# A two-helix minibinder against myelin P2 protein

The starting design is a 74-residue minibinder that lays two helices against a helical patch and neighbouring loop of its target, myelin P2 protein from Amniota. Every structure and every change in binding described here comes from prediction, not measurement.

Target sequence: MSNKFLGTWKLVSSENFDDYMKALGVGLATRKLGNLAKPRVIISKKGDVITIRTESTFKNTEISFKLGQEFEETTADSRKTKSIVTLSRGSLNQVQKWDGKETTIKRKLVDGKMVEECKMKGVVCTRIYEKV

Starting binder: SLNLTPAERRQAFRESLDQFRRLVRYAREILQEMRDNRGKLSRGEVRESLRVLRMLAREMVALTRARIALLRSQ

Computed backbone of the complex, before any changes:
């Protein structure tokens, strides 16, 4: 994995996140929290294990995984998913599967920023982070 | 806030107040949605909404405490 993803990232831009959360089935109240949150994302690596921690005023989550190996994840919106993260052409590509559904979260580096693209049922959400 | 300039304190106070107002607006919207759908919400949906309202209230208190602290440091 490129060491360029490692570090602490702060959300600076978000587009279509409410629609993405709706597509996931997130209720109105929880979507309000999601829209208020300005999370920090902390990406670290120890050996082959990558940890992505998301911190906000309202909720903290953390996942730890090895690339290409399925793991269980409980998401901020309380879905219990089977997830895989792969690295392809410099992008970290996460797939979450639950209840016969699927969403993807692609993270790539563009001009020193981390661009997070989330897709569900034709809805595309883009969230941009700057390194702190 | 112990090392803030007067200008930085005023800005921190405004930002805290703006965030507080945003939380109030969101709480009102959640309450309105619960009223609009009275009798149509599951127990789980009501519980989720109440949990979120509690979290918003907790943050409102924290923001208020922060603003009081900024006033006391002047």
């Amino acid at each position: 994995m490129s060491n360029k993803f490692l570090g602490t990232w702060k959300l600076v831009s978000s587009e279509n996140f409410d629609d993405y959360m709706k597509a996931l089935g997130v209720g109105l109240a929880t979507r309000k929290l999601g829209n208020l949150a300005k999370p920090r994302v902390i990406i670290s690596k120890k050996g082959d294990v990558i940890t992505i921690r998301t911190e906000s005023t309202f909720k903290n989550t953390e996942i730890s995984f090895k690339l290409g190996q399925e793991f269980e994840e409980t998401t901020a919106d309380s879905r219990k998913t089977k997830s895989i993260v792969t690295l392809s052409r410099g992008s970290l590509n996460q797939v979450q599967k639950w209840d016969g559904k699927e969403t993807t979260i692609k993270r790539k580096l563009v001009d020193g920023k981390m661009v997070e693209e989330c897709k569900m049922k034709g809805v595309v959400c883009t969230r941009i982070y700057e390194k702190v | 806030s112990l090392n803030l300039t007067p200008a930085e304190r005023r800005q921190a106070f405004r930002e805290s107040l703006d965030q507080f107002r945003r939380l109030v607006r969101y709480a009102r919207e959640i309450l309105q949605e619960m009223r609009d759908n009275r009798g149509k919400l599951s127990r789980g949906e009501v519980r989720e909404s109440l949990r979120v309202l509690r979290m918003l209230a907790r943050e409102m208190v924290a923001l208020t405490r922060a603003r009081i602290a900024l006033l006391r440091s002047q």

Along the binder's first helix, Arg22, Leu23 and Tyr26 gather around target Leu36. Binder Tyr26, Glu29 and Ile30 surround target Lys32, with Glu29 forming a salt bridge, and binder Glu33 rests on target Leu28. On the second helix, Glu48 hydrogen-bonds to target Thr30, while binder Val52, Met55 and Glu59 cover target Ala29, Leu33 and Phe58.

Each trial makes substitutions in the best binder so far, called the baseline, and is judged against it.

## Around target Lys32 and Thr30

Trial 1, Tyr26Phe + Ser49Asp, is predicted to be damaging. Binder Tyr26 lies against target Lys32 and Leu36, and binder Ser49 grazes target Ala29. The variant cannot be placed reliably, so its contacts are unknown. Either the lost hydroxyl or the new charge beside a nonpolar surface could be responsible.

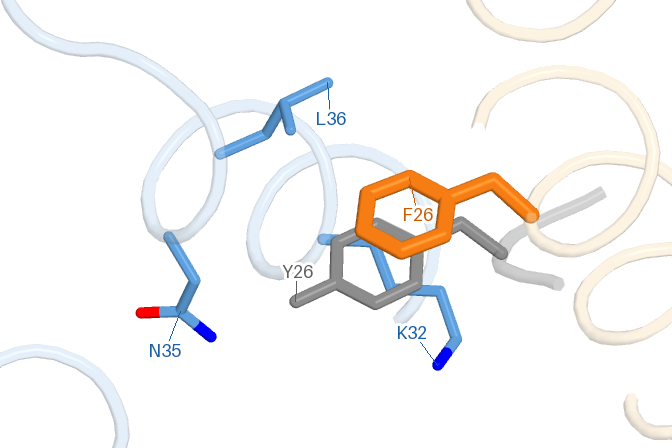
Tyr26Phe, with the old side chain in gray, the new one in orange, and target Lys32, Asn35 and Leu36 in blue. Each close-up shows one of several predicted models, with close polar atoms joined by dashes; only those that persist from model to model count as bonds in the text.

In trial 2, Glu48Phe + Met55Glu, predicted affinity falls. Phenylalanine cannot keep the hydrogen bond to target Thr30, and glutamate brings a charge to where methionine covers target Leu33 and Phe58. Both are plausible costs, though no dependable pose emerges to show them.

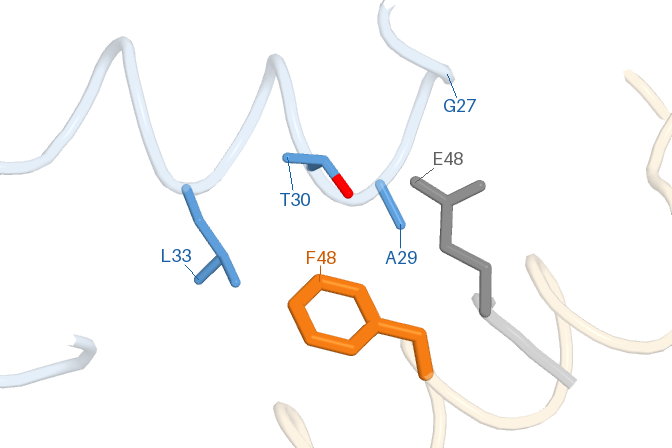
Glu48Phe beside target Gly27, Ala29, Thr30 and Leu33.

Trial 3 makes Ile30Tyr alone, and predicted affinity drops. The isoleucine fits against target Ala29 and Lys32. The variant's placement is uncertain, but a long ring with a polar tip probably suits this close approach less well than a compact hydrocarbon.

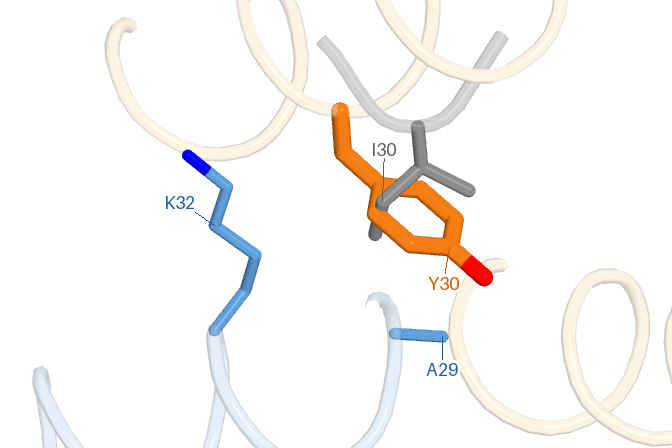
Ile30Tyr with target Ala29 and Lys32.

Glu29Gln + Glu48His, in trial 4, is predicted to be damaging. Glutamine has glutamate's shape but lacks the charge for a salt bridge with target Lys32, and histidine may not meet target Thr30 at a useful angle. The modelled complex is too uncertain to confirm either idea.

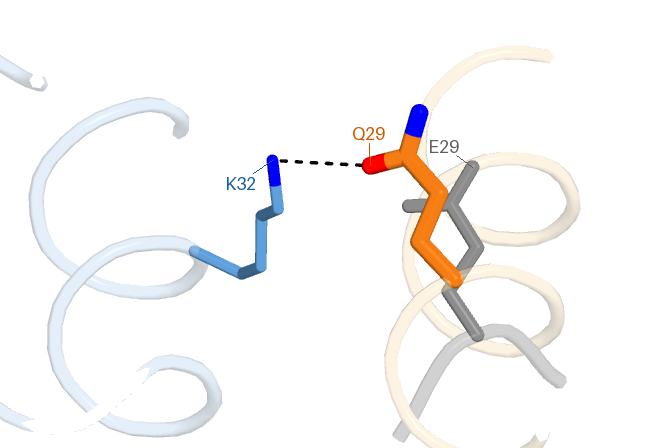
Glu29Gln next to target Lys32.

## The surface from target Ala29 to Leu36

With Leu56Glu in trial 5, predicted affinity falls. Binder Leu56 only brushes target Leu33 and Leu36, yet the variant has no well-defined pose. A carboxylate is costly to take out of water, so even the margin of this hydrophobic patch may be a poor place for one.

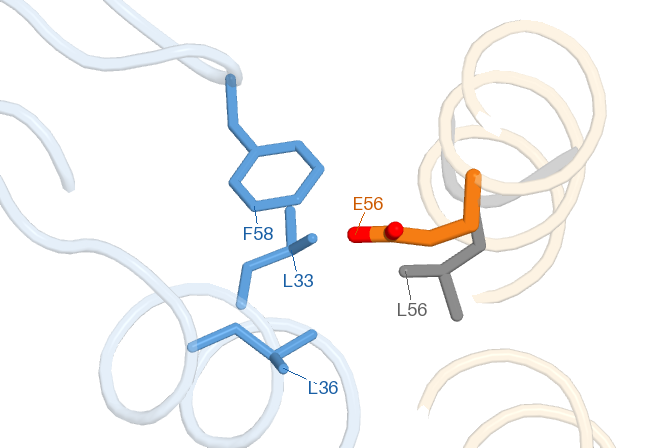
Leu56Glu, overlaid on the baseline pose, near target Leu33, Leu36 and Phe58.

Trial 6, Ile30Glu + Ser49Met, is also predicted to be damaging. Both original residues face target Ala29, the serine only lightly, and their replacements cannot be located with confidence. Glutamate might in principle pair with target Lys32, but any such benefit seems outweighed by lost nonpolar packing or by methionine's bulk.

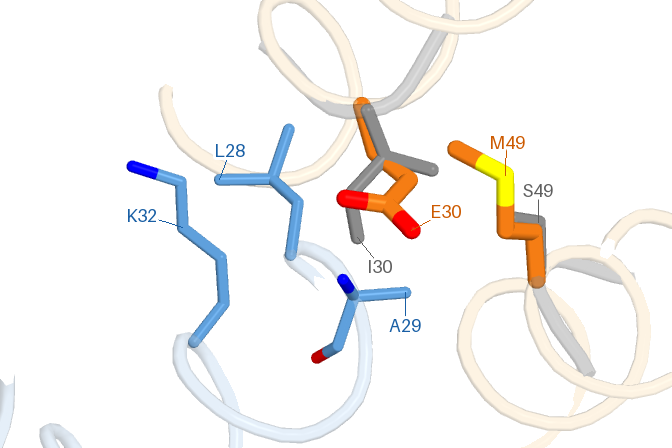
Ile30Glu + Ser49Met, overlaid on the baseline pose, with target Leu28, Ala29 and Lys32.

Trial 7 combines Tyr26Phe + Glu29Asp and lowers predicted affinity. Both substitutions trim residues that hold target Lys32, one losing a hydroxyl and the other some of its reach for the salt bridge. No reliable pose results, which hints that this site is sensitive even to conservative changes. The starting design remains the baseline.

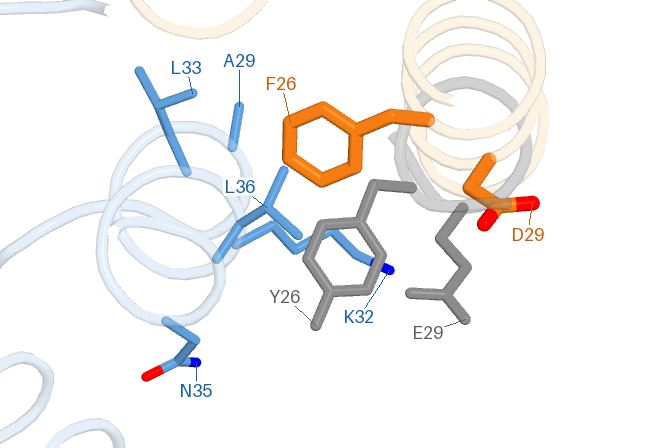
Tyr26Phe + Glu29Asp among target Ala29, Lys32, Leu33, Asn35 and Leu36.

## Target Leu28, Thr30 and the Phe58 loop

In trial 8, Glu33His + Ala62Arg, predicted affinity rises sharply, and both substitutions enter the baseline. Histidine rests on target Leu28 as glutamate did, while neither residue at binder position 62 makes a persistent contact here. The contacts therefore do not explain the gain. A largely neutral ring may be a better neighbour for leucine, but the pair's effects cannot be separated.

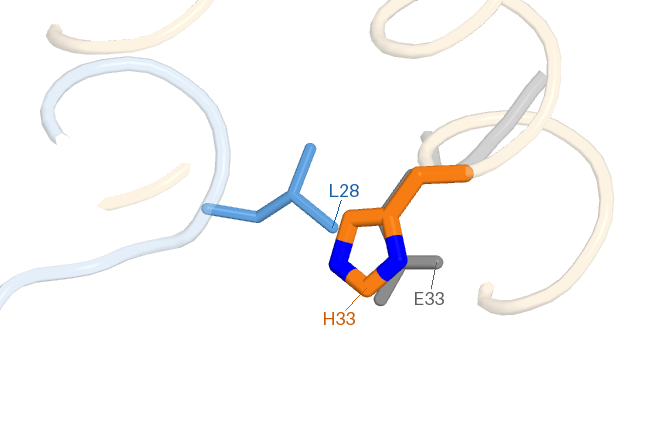
Glu33His against target Leu28.

Trial 9, Met55Trp + Glu59His, is predicted to be severely damaging. Tryptophan still touches target Leu33 and Phe58, but histidine gives up the glutamate's contacts with target Thr57 and Phe58. Losing hold of that loop may be the cause, or the rigid indole may fit less well than flexible methionine.

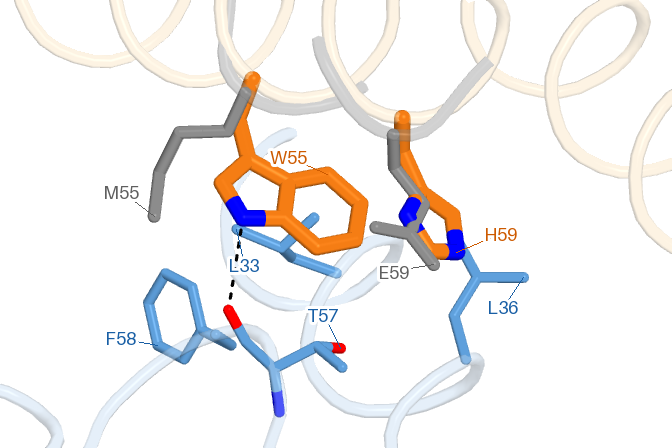
Met55Trp + Glu59His with target Leu33, Leu36, Thr57 and Phe58.

Leu31Arg + Glu48Asn, in trial 10, is predicted to be advantageous and is carried forward. Asparagine preserves the hydrogen bond to target Thr30, and binder position 31 has no lasting contact before or after. A neutral amide may make the bond at a lower cost in shed water, although an indirect contribution from the arginine is also possible.

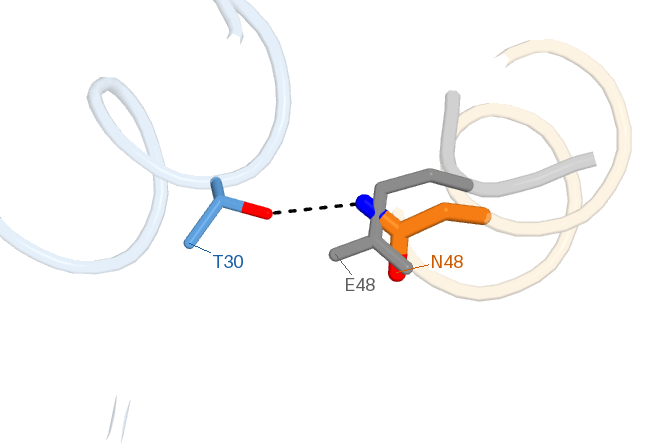
Glu48Asn beside target Thr30.

Predicted affinity falls steeply in trial 11, His33Tyr + Val52Trp. In the baseline, binder His33 meets target Leu28, and binder Val52 nestles against target Ala29 and Leu33. The variant finds no convincing pose. Tryptophan may overfill the valine's space, though the tyrosine could share the blame.

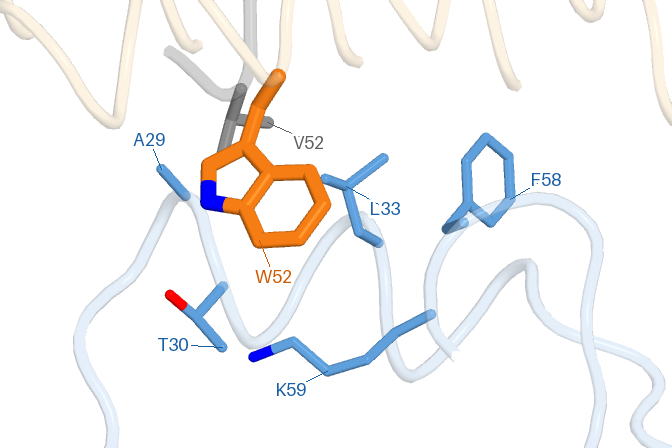
Val52Trp with target Ala29, Thr30, Leu33, Phe58 and Lys59.

## Along the binder's first helix

Trial 12, Ile30Thr + Glu45Asp, is predicted to be strongly damaging. Binder Glu45 has no regular partner on the target, so suspicion rests mainly on the threonine, which offers target Ala29 and Lys32 a smaller, more polar surface. That is an inference, since the substitutions come together and the new pose is unresolved.

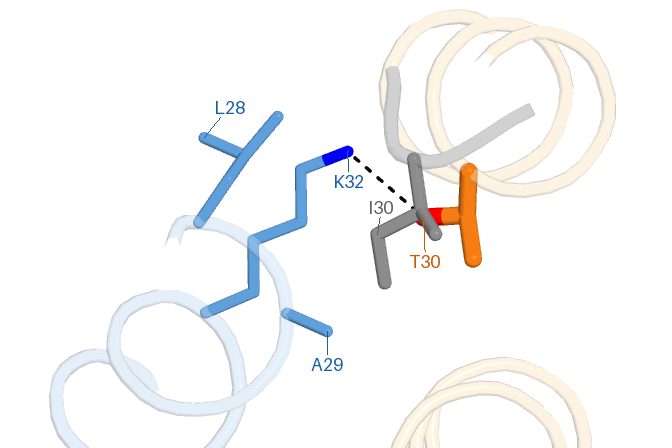
Ile30Thr near target Leu28, Ala29 and Lys32.

In trial 13, Leu23Ala raises predicted affinity and joins the baseline. Alanine keeps only a glancing contact with target Leu36, but other residues adjust. Binder Gln19 reaches target Lys38, binder Leu56 trades target Phe58 for Leu33, and binder Glu59 gains a hydrogen bond to target Thr57. Binder Arg22 also no longer sits close to the like charge of target Lys38. Removing bulk seems to let both helices settle more comfortably.

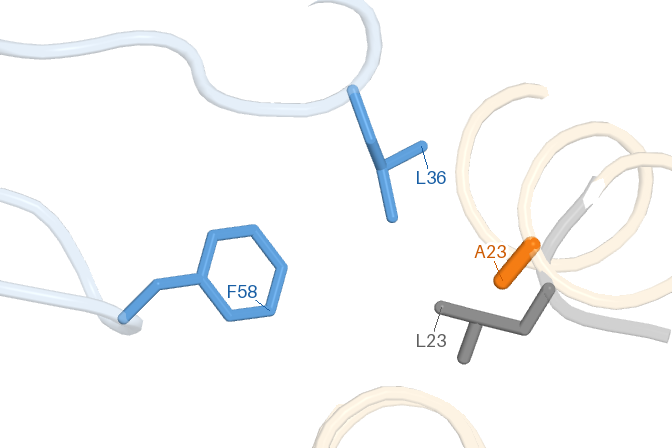
Leu23Ala with target Leu36 and Phe58.

Trial 14, Ile30Arg + Leu56Val, brings a large fall in predicted affinity. Arginine replaces the hydrocarbon against target Ala29 and Lys32 with a long side chain that could repel the lysine. Valine may fall short of target Leu33, and it favors helices less than leucine does. With no trustworthy pose, these explanations stay open.

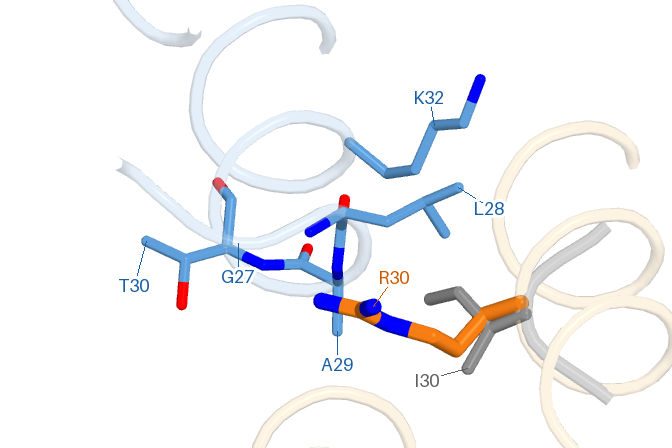
Ile30Arg, overlaid on the baseline pose, with target Gly27, Leu28, Ala29, Thr30 and Lys32.

Arg22Trp, alone in trial 15, is predicted to be highly damaging. The arginine hydrogen-bonds to the backbone of target Asn35 and lies along target Leu36. Tryptophan loses the bond and scarcely reaches the leucine. The site appears to need a flexible stem ending in a hydrogen-bond donor, which extra hydrophobic area does not replace.

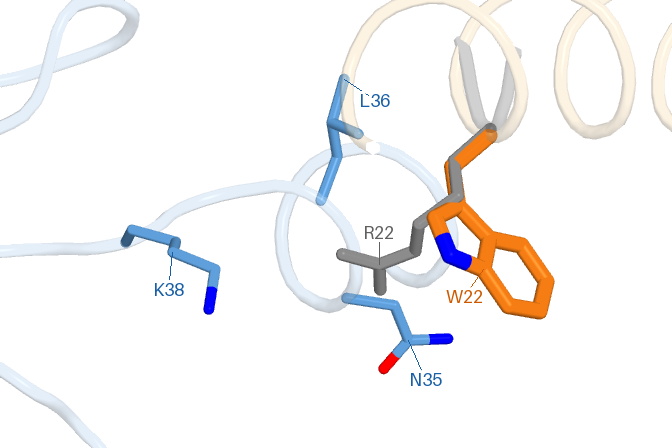
Arg22Trp beside target Asn35, Leu36 and Lys38.

In trial 16, Tyr26Glu, predicted affinity drops sharply. Tyrosine spans target Lys32, Asn35 and Leu36, whereas glutamate merely skims the lysine despite its complementary charge. The binder shifts, bringing its Glu29 and Ile30 onto target Leu28 and its Glu45 onto target Gly27. Meanwhile, binder Gln19 and Arg22 lose their hydrogen bonds to the target backbone, and Gln19 leaves target Lys38. The tyrosine seems to hold the helix in register.

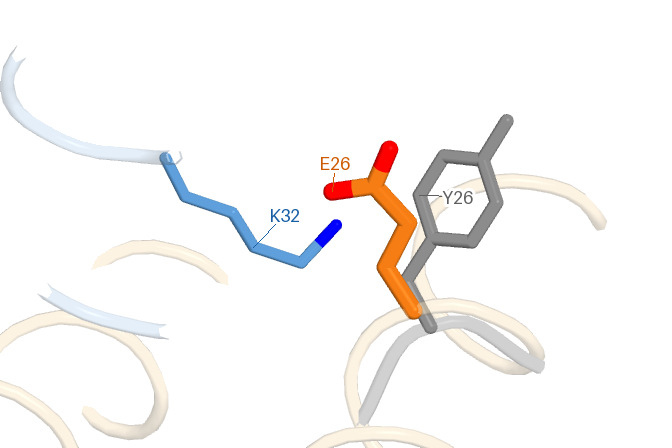
Tyr26Glu near target Lys32, with the baseline binder overlaid on the new pose.

## The flanks at target Thr30 and Thr57

Trial 17, His33Val + Asn48Met, is predicted to be very damaging. Methionine is a poor substitute for the amide that bonds to target Thr30, and valine may be too short to cover target Leu28. The variant cannot be positioned with confidence, and either loss could matter.

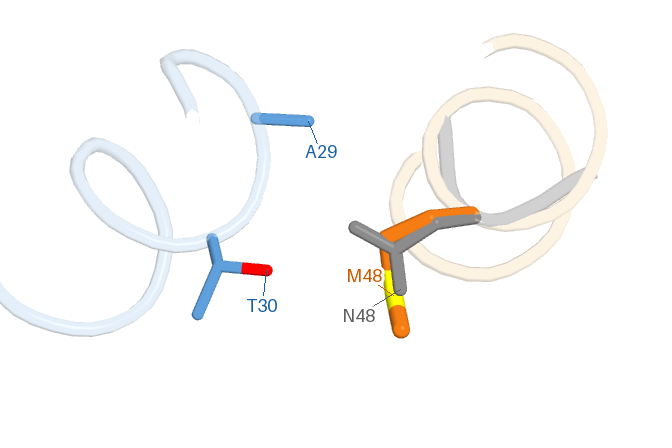
Asn48Met, overlaid on the baseline pose, beside target Ala29 and Thr30.

Trial 18, Ile30Leu + Glu59Tyr, is predicted to be tolerated, with affinity about unchanged, and the baseline stands. Leucine keeps contact with target Ala29 but not Lys32. Tyrosine exchanges the hydrogen bond to target Thr57 for packing across target Leu36, Thr57 and Phe58. Binder Glu29 and Arg62 also lose their packing against target Lys32 and Thr57, respectively. The substitutions may each be neutral, or a gain may offset a loss.

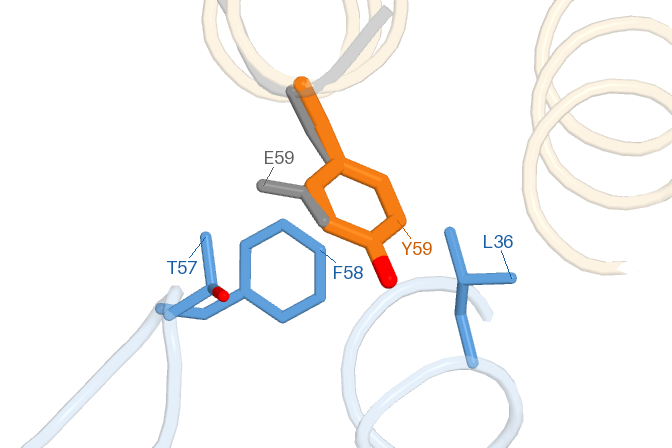
Glu59Tyr with target Leu36, Thr57 and Phe58.

## The interface as a whole

The best design comes from trial 13 and carries Leu23Ala + Leu31Arg + Glu33His + Glu48Asn + Ala62Arg. Its predicted binding is far better than the starting design's, and its interface is modelled with confidence, with binder Arg62 resting on target Thr57.

Final binder: SLNLTPAERRQAFRESLDQFRRAVRYAREIRQHMRDNRGKLSRGEVRNSLRVLRMLAREMVRLTRARIALLRSQ

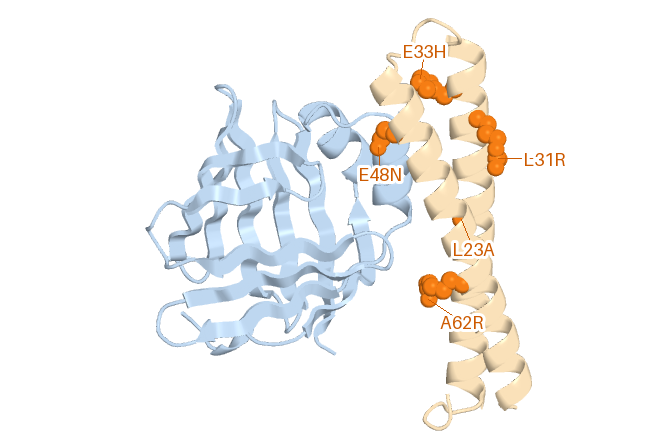
The whole final complex, with the target in pale blue, the binder in pale orange and the side chains that differ from the start as orange spheres.

The predictions favor a closely fitted nonpolar centre over target Ala29, Leu33 and Phe58, supplied by binder Ile30, Val52, Met55 and Leu56. On the binder's first helix, they favor tyrosine at 26 to span target Lys32 to Leu36, a small residue at 23, and Gln19 and Arg22 to hydrogen-bond to the target backbone. Evidence from paired substitutions, which is less direct, supports binder Glu29 for the salt bridge with target Lys32, binder His33 over target Leu28, and binder Asn48 opposite target Thr30. At the target's Thr57 and Phe58 loop, it supports binder Arg62 and a residue at 59 that stays in contact, either glutamate or possibly tyrosine.

The clearest things to avoid in the binder are tryptophan at 22, glutamate at 26 or 56, and tyrosine at 30, each predicted to be damaging alone. Polar or charged residues at 30, tryptophan at 52 or 55, and hydrophobic residues at 48 are also suspect, though they appear only in pairs. Overall, the predictions favor moderately sized hydrophobic side chains in the middle, edged by polar groups with the reach to meet their partners.